Q: A tryptophan near the target's C-terminus lies in the middle of this site. What is the target, and what binds it in the model?

A: It is a DUF493 domain-containing protein from Spirochaetaceae, possibly just one domain, paired with an antibody Fv. Every structure and binding outcome here is a computational estimate, and none has been measured.

Q: These are the starting sequences.

Target: MKQELQFPLIYDLRVIYGGVATEGISKITRLLKDLSIECCNEVIKPGGKPNLSRLAFSITLISKEQMDSLYSNLNSVPGIKWAT

Starting Fv: VH: QVQLQQSGAELVRPGTSVKMSCKAAGYTFTNYDIGWIKQRPGHGLEWIGDIHPGTGAINYNEKFKVKATLTADTSSVTAYMQLSSLTSEDSAIYYCTRVDLATLGYWGQGTLVTVSA VL: DIVMTQSPSSLAMSVGQKVTLSCKSSQSLSIFGGGYNLLAWYQQKPGQSPKMLVYFASTRYSGVPDRFIGSGSGTDFTLTISSVQAEDLADYFCQQTYSINLTFGAGTKLELK

Structure prediction before any mutation:
Amino acid sequence: MKQELQFPLIYDLRVIYGGVATEGISKITRLLKDLSIECCNEVIKPGGKPNLSRLAFSITLISKEQMDSLYSNLNSVPGIKWAT
Amino acid sequence: QVQLQQSGAELVRPGTSVKMSCKAAGYTFTNYDIGWIKQRPGHGLEWIGDIHPGTGAINYNEKFKVKATLTADTSSVTAYMQLSSLTSEDSAIYYCTRVDLATLGYWGQGTLVTVSA
Amino acid sequence: DIVMTQSPSSLAMSVGQKVTLSCKSSQSLSIFGGGYNLLAWYQQKPGQSPKMLVYFASTRYSGVPDRFIGSGSGTDFTLTISSVQAEDLADYFCQQTYSINLTFGAGTKLELK
Repeated sequence: MKQELQFPLIYDLRVIYGGVATEGISKITRLLKDLSIECCNEVIKPGGKPNLSRLAFSITLISKEQMDSLYSNLNSVPGIKWAT
Repeated sequence: QVQLQQSGAELVRPGTSVKMSCKAAGYTFTNYDIGWIKQRPGHGLEWIGDIHPGTGAINYNEKFKVKATLTADTSSVTAYMQLSSLTSEDSAIYYCTRVDLATLGYWGQGTLVTVSA
Repeated sequence: DIVMTQSPSSLAMSVGQKVTLSCKSSQSLSIFGGGYNLLAWYQQKPGQSPKMLVYFASTRYSGVPDRFIGSGSGTDFTLTISSVQAEDLADYFCQQTYSINLTFGAGTKLELK
């Protein structure tokens, strides 16, 4: 069973942020920009709370290296509780 | 070197509360969530919830939302869990863990709680 | 919640035998179009806390012997112990990290004959 990733990959990155939504959007879009990851849409999803926001980002990943870098750097952003 | 040191075993009466601790060392406490897990003898593992000490954000498993209260004290580098209105079903080993995105590589040694009439 | 189903519930093996443990999830655990699979395996010996063996379905955790081999994707995962050692007597749990509401399988108990 072999599946190769194809790039560019358009992906819906979903984040649970432990804070207000606008702060989370700012931090994550800055990270995406620092990693040269194109983001065309940011969404505040329903079901969040004032200190637990549900966010989504439409991103384009151009390589496996960029994918790995994004996931690794998400872990170090203050306030991110979870991301897929 | 990451370490999570949990408080000692508790023998308590039904209807009371218990508060246990998880002292962290070897990393920046305010940067990572602390998660809590229940294990009953002969049963599996259940996620209780998690707290981010830096932001104070808490996520509870709905099953435990009334039972458990999670707190963290950044000055003592310690996370806490309080269990209320104890019953025999709360008798278990409770673990704390540091939540790295998608991995739980660091676990405390566990705190045994025994609820006995 | 994502339901994790492990099989078998227990099994007895001789030292040196190959063991294959199954874990199935009620939904796909793949992210980044299949780039990662958010499934972990843990070993728990009596009286000890769980130890991570594998994360991302197939990446061995630091210090874990080469005999522990995680594989699978999507909803179907296996942990293979290529040649069981006496110290491998333990309970083995799979766990998904796809959802913030983490869930574990019920476990497989591995015993020596």

How do they meet?

A: Numbering is sequential along each chain; I label antibody residues heavy or light and leave target residues bare. The tryptophan, W82, lies in a strand touched by both CDR3 loops. Its neighbor K81 forms salt bridges with heavy D33 and D50. Light F32 rests among Y11, L61, M67, L70 and Y71, and light Y36 hydrogen-bonds to D68.

Q: What comes of the first trial, heavy T55L with heavy L101I?

A: Predicted affinity increases, and both substitutions enter the current lead. In CDR-H3, heavy I101 keeps Y71, L74 and the backbone hydrogen bond to N75, while trading W82 and A83 for I80. Heavy L55 in CDR-H2 only grazes the target, as threonine does. Light F32 loses a backbone hydrogen bond to Y11, so the contacts do not clearly explain the gain.

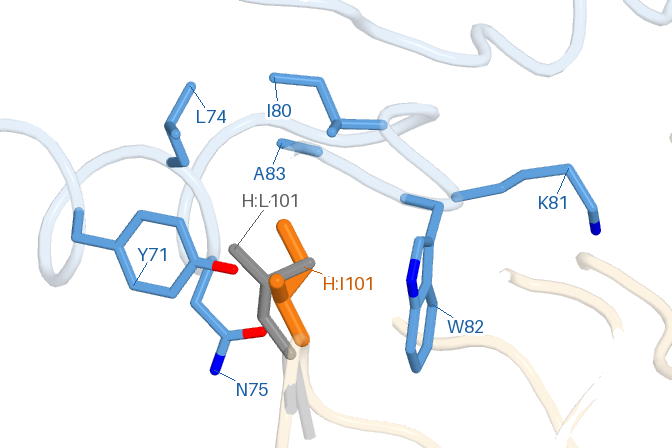
Heavy L101I near Y71, L74, N75 and I80, with the old side chain gray, the new one orange and target residues blue. These views use one predicted model apiece and draw its polar contacts as dashes; the description keeps to bonds found in a majority of the models.

Q: And light G35S with light F56G?

A: A large predicted loss, with no reliable model of the complex. In the current lead, light G35 in CDR-L1 skims L5 and M67, and light F56 in CDR-L2 leans on Y71. Removing that ring may cost support, or serine may restrict the loop.

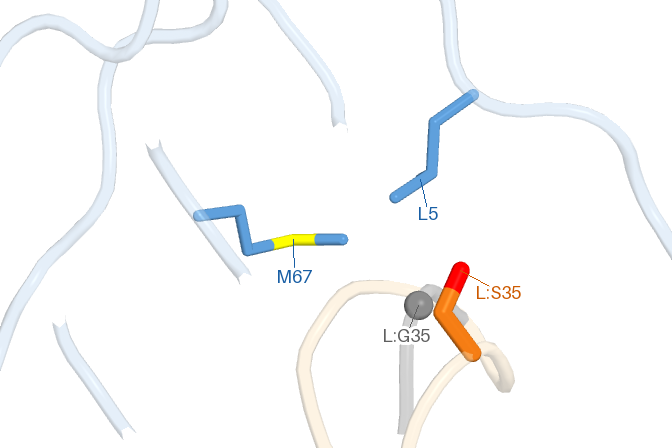
Light G35S with L5 and M67.

Q: What about heavy D33N and heavy A57E?

A: The variant is a poorer predicted binder. Heavy N33 in CDR-H1 hydrogen-bonds to K81 but gives up the salt bridge. Heavy E57 in CDR-H2 gains one with K49 and touches L52 instead of G18. The new charge pair may not repay the old one.

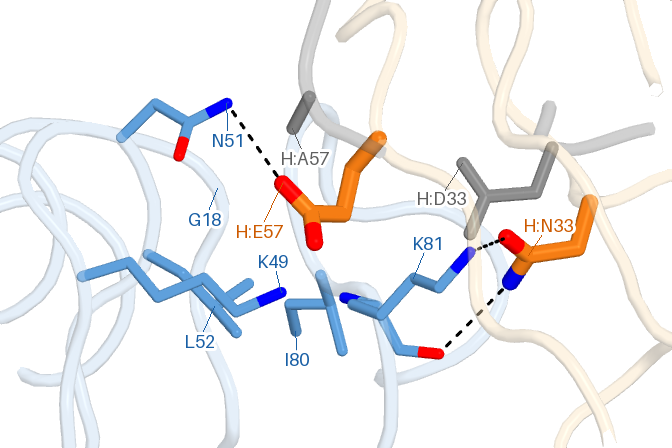
Heavy A57E and D33N with G18, K49, L52 and K81.

Q: How do light Y36V and light T97I fare?

A: They are predicted to destabilize the complex severely, and no trustworthy pose emerges. Light Y36 in CDR-L1 lies against M67, D68 and Y71, and valine cannot supply its hydrogen bond to D68. Light T97 in CDR-L3 touches W82 and bonds to it through the backbone. Either substitution could be responsible.

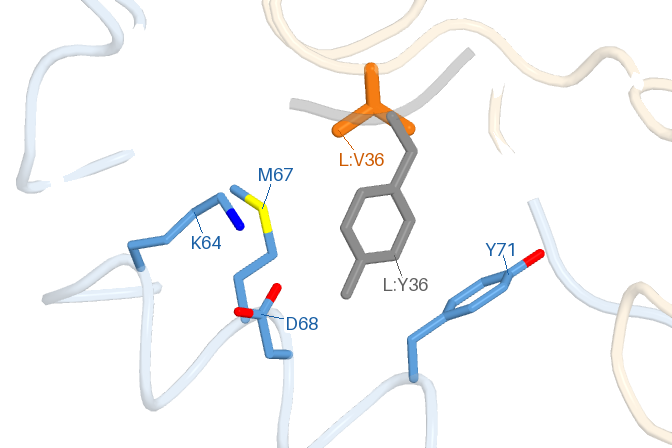
Light Y36V, laid onto the earlier design's pose, with M67, D68 and Y71.

Q: What happens with heavy Y32K and heavy A102Y?

A: A predicted gain, and both join the current lead. Heavy A102 in CDR-H3 hardly reaches the target, whereas tyrosine meets Y71, W82 and A83 and hydrogen-bonds to the A83 backbone. Heavy K32 in CDR-H1 turns a faint contact with N75 into a hydrogen bond to its backbone. Both plausibly help by filling underused positions.

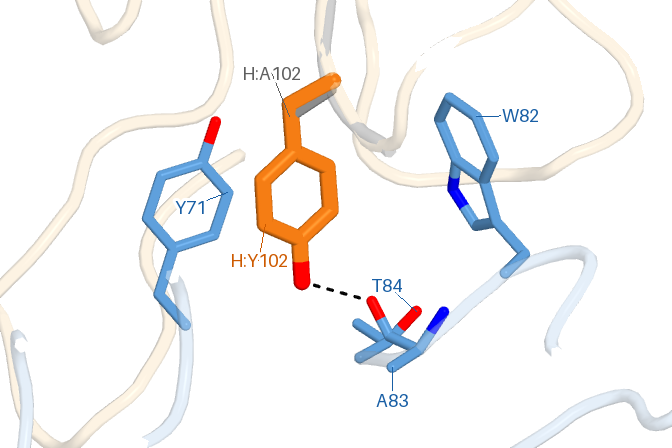
Heavy A102Y with Y71, W82 and A83.

Q: And light S99L with light I100P, in CDR-L3?

A: Predicted affinity decreases sharply. Light 99 only brushes W82 either way. Light P100 retains I16 and W82 but loses K81, while heavy Y102 loses its W82 contact and light T97 its backbone bond there. The fit around the tryptophan may be disturbed.

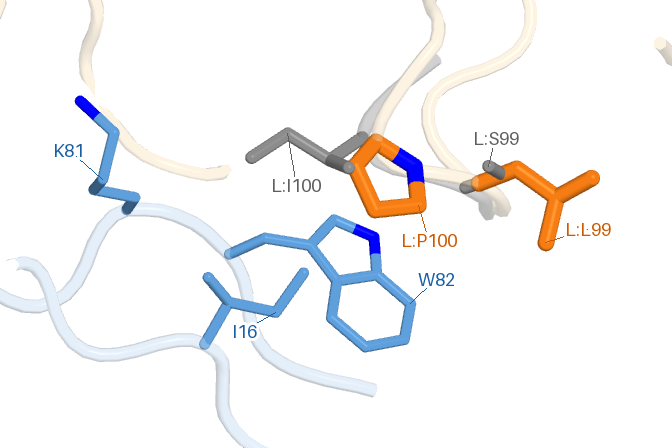
Light I100P and S99L with I16, K81 and W82.

Q: What do heavy T103S and light S99I do?

A: They give a predicted loss. Heavy 103 in CDR-H3 goes from grazing Y71 to no steady contact, and light I99 remains marginal at W82. Heavy I101 loses a backbone bond to Y71, but such small changes explain little.

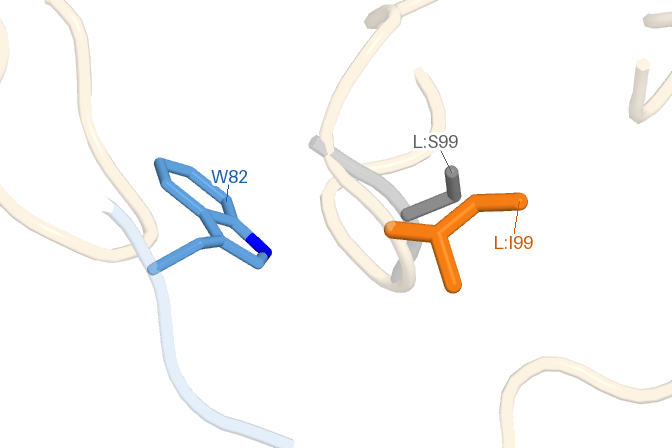
Light S99I beside W82.

Q: How about light I100V with light L102I?

A: This is a much poorer predicted binder. In CDR-L3, the shorter light V100 keeps I16 and W82 but no longer reaches K81, and light I102 loses the leucine's contact with W82. Heavy Y102 loses W82 too, suggesting that even conservative substitutions can loosen this cluster.

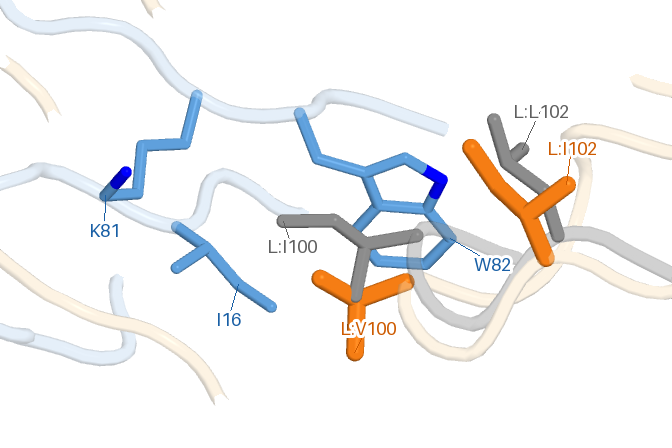
Light I100V and L102I with I16, K81 and W82.

Q: What follows from light G35E and light L38F?

A: They are predicted to stabilize the complex, and both pass into the current lead. Where glycine offers almost nothing, light E35 forms salt bridges with K2 and K64 and lies against L5. Light F38, also in CDR-L1, reaches T84, whereas leucine has no steady contact. Charge pairing and added surface may both contribute.

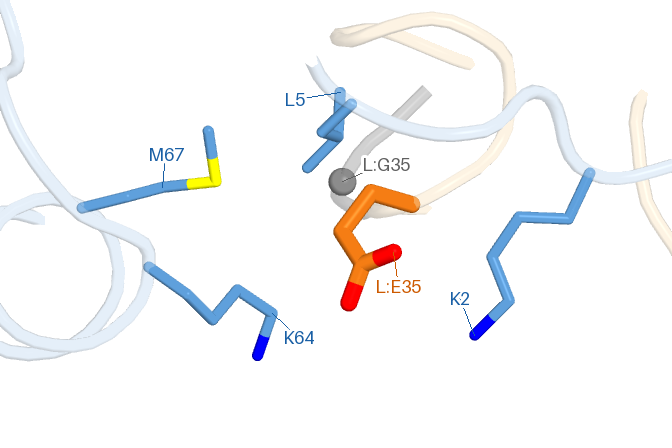
Light G35E with K2, L5, K64 and M67.

Q: And heavy I101L with light I100P?

A: Predicted affinity is essentially unchanged, so the current lead stays. Heavy L101 matches isoleucine at L74, N75, I80 and W82. Light P100 keeps I16 and W82, and here the current lead's light I100 has no K81 contact to lose. New hydrogen bonds from heavy K32 and D100 to N75 may offset contacts lost at W82. The earlier proline variant's loss therefore seems to depend on its partner or background.

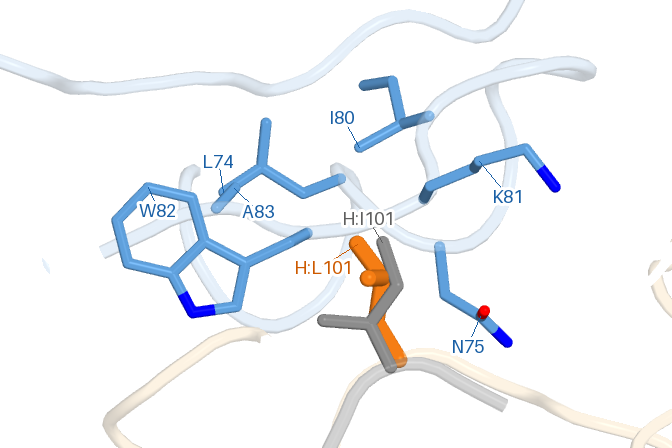
Heavy I101L with L74, N75, I80 and W82.

Q: What about heavy D33E and light E35W?

A: Predicted affinity decreases. Heavy E33 preserves the K81 salt bridge, although heavy A57 loses its backbone bond to that lysine. Light W35 covers K2, L5 and K64 and hydrogen-bonds to the Q3 backbone, but forfeits the salt bridges. Either the longer acid or the lost charge could matter.

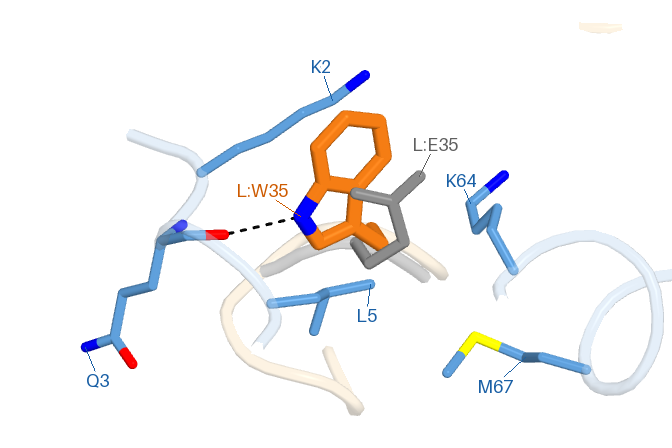
Light E35W with K2, Q3, L5 and K64.

Q: How do heavy I101N and light F32L compare?

A: The result is a predicted loss. Heavy N101 hydrogen-bonds to N75 but abandons L74, I80 and W82. Light L32 in CDR-L1 holds Y11, L61 and M67 while losing L5, L9 and Y71. Reduced nonpolar burial in both places is a likely reason.

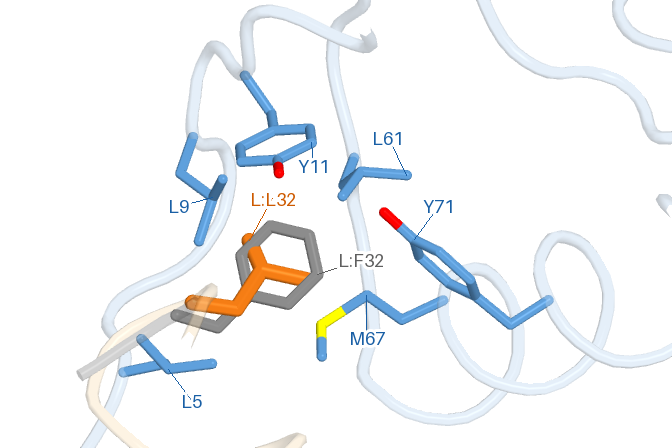
Light F32L with L5, L9, Y11, L61, M67 and Y71.

Q: And light F32V with light S99I?

A: Predicted affinity decreases steeply. Light V32 keeps L5, L9, Y11 and M67 but misses L61 and Y71, so it probably underfills the pocket. Light I99 again scarcely meets W82, though it appears in another losing variant and may share the blame.

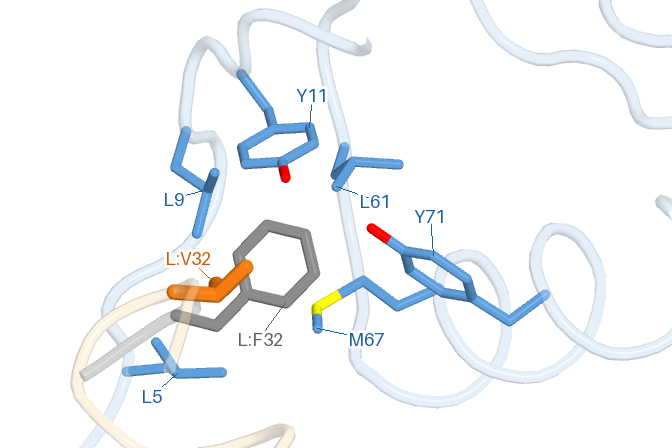
Light F32V with L5, L9, Y11, L61, M67 and Y71.

Q: What do heavy L55Q and light I31A bring?

A: A large predicted loss. Heavy Q55 exchanges the leucine's contact with G18 for a hydrogen bond to Y17. Light A31 in CDR-L1 loses Y71 and only skims Y11, and light E35 loses its K2 salt bridge. The polar bond seemingly cannot replace the missing hydrophobic contact.

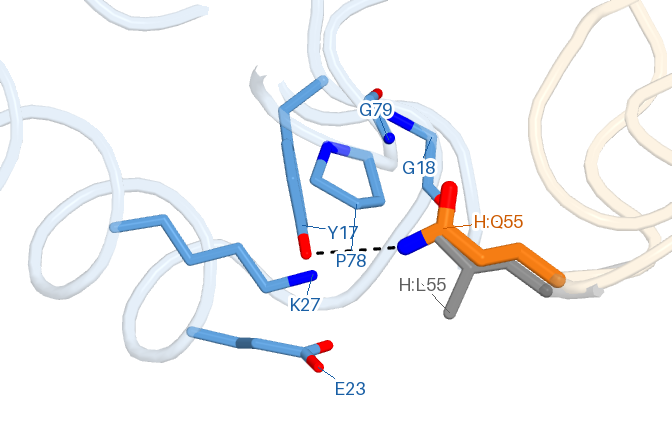
Heavy L55Q with Y17, G18, P78 and G79.

Q: What about heavy I101L with light E35Y?

A: Predicted binding holds about level, and the current lead stands. Heavy L101 again reproduces the isoleucine's contacts. Light Y35 loses the salt bridges but lies along L5, K64, M67 and D68, hydrogen-bonding to D68. Those bridges appear replaceable, at least in this pairing.

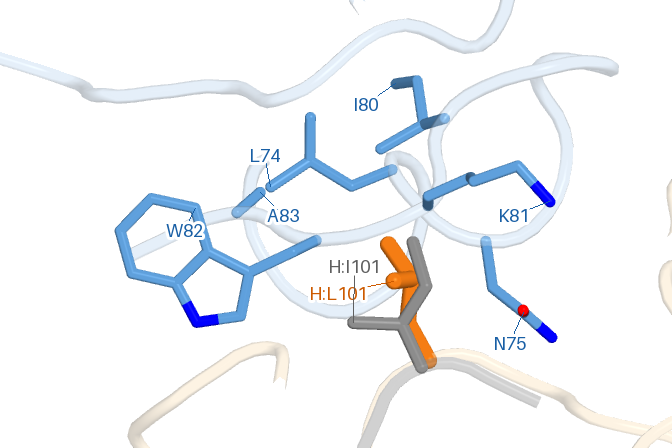
Heavy I101L with L74, N75, I80 and W82.

Q: And light G33N with light Y98L?

A: There is little predicted difference, and neither is kept. Light N33 in CDR-L1 trades a backbone bond with Q3 for contact with L5. Light L98 in CDR-L3 loses hydrogen bonds to R14 and T84, yet still touches T84 and bonds to W82 through its backbone. The R14 bond looks dispensable here.

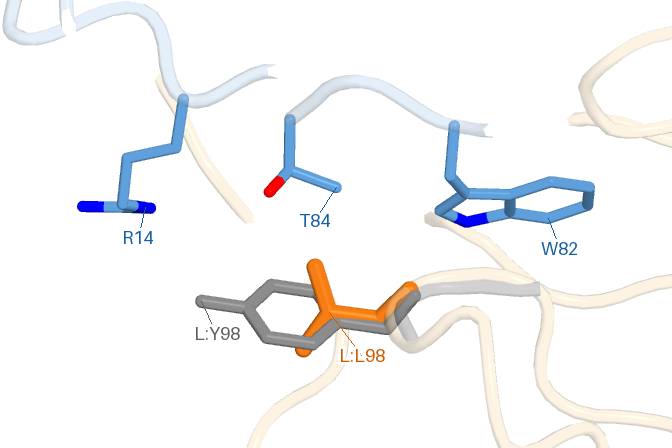
Light Y98L with R14, W82 and T84.

Q: What happens with heavy I101S and light Y36N?

A: They are predicted to destabilize the complex greatly, leaving its pose uncertain. Serine probably cannot fill the space among L74, I80 and W82, and asparagine is probably too short to mimic light Y36 at M67, D68 and Y71. Their shares cannot be separated.

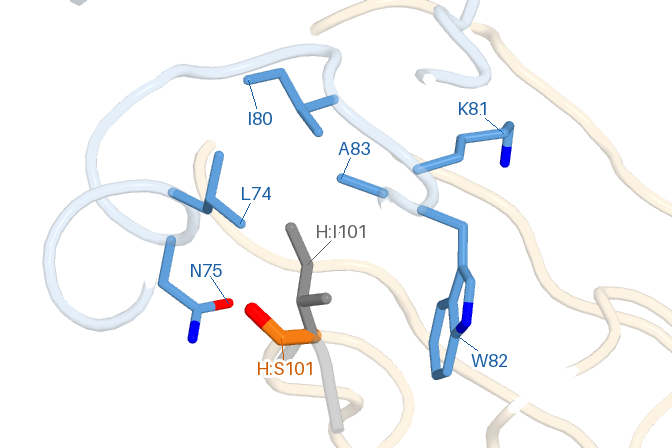
Heavy I101S, laid onto the earlier design's pose, with L74, N75, I80 and W82.

Q: Which design is best overall?

A: The current lead, carrying heavy Y32K, T55L, L101I and A102Y with light G35E and L38F. It is a far better predicted binder than the start, with a confidently modelled interface.

Final Fv: VH: QVQLQQSGAELVRPGTSVKMSCKAAGYTFTNKDIGWIKQRPGHGLEWIGDIHPGLGAINYNEKFKVKATLTADTSSVTAYMQLSSLTSEDSAIYYCTRVDIYTLGYWGQGTLVTVSA VL: DIVMTQSPSSLAMSVGQKVTLSCKSSQSLSIFGGEYNFLAWYQQKPGQSPKMLVYFASTRYSGVPDRFIGSGSGTDFTLTISSVQAEDLADYFCQQTYSINLTFGAGTKLELK

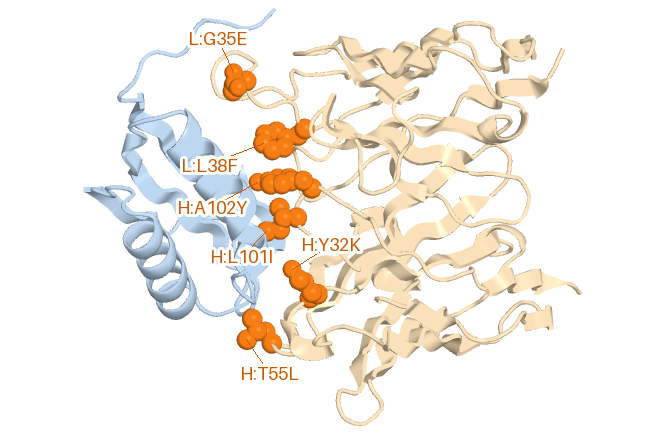
The final complex, target pale blue and binder pale orange, with side chains that differ from the start as orange spheres.

Q: What does this target want from a binder?

A: Since substitutions come in pairs, individual preferences are inferences. The predictions favor close hydrophobic cover around W82: isoleucine or leucine at heavy 101, tyrosine at heavy 102, and the original light I100 and L102. They favor phenylalanine at light 32 in the pocket lined by Y11, L61 and M67, and tyrosine at light 36 reaching D68, supported by nonpolar side chains at light 31, 38 and 56 and heavy 55.

Among polar contacts, they favor heavy D33 and D50 against K81, heavy K32 reaching the N75 backbone, and glutamate or possibly tyrosine at light 35 near K64. They disfavor shrinking the aromatic anchors, putting small polar residues at heavy 101, neutralizing heavy D33, and placing bulky aliphatic residues at light 99, where extra size adds no real contact.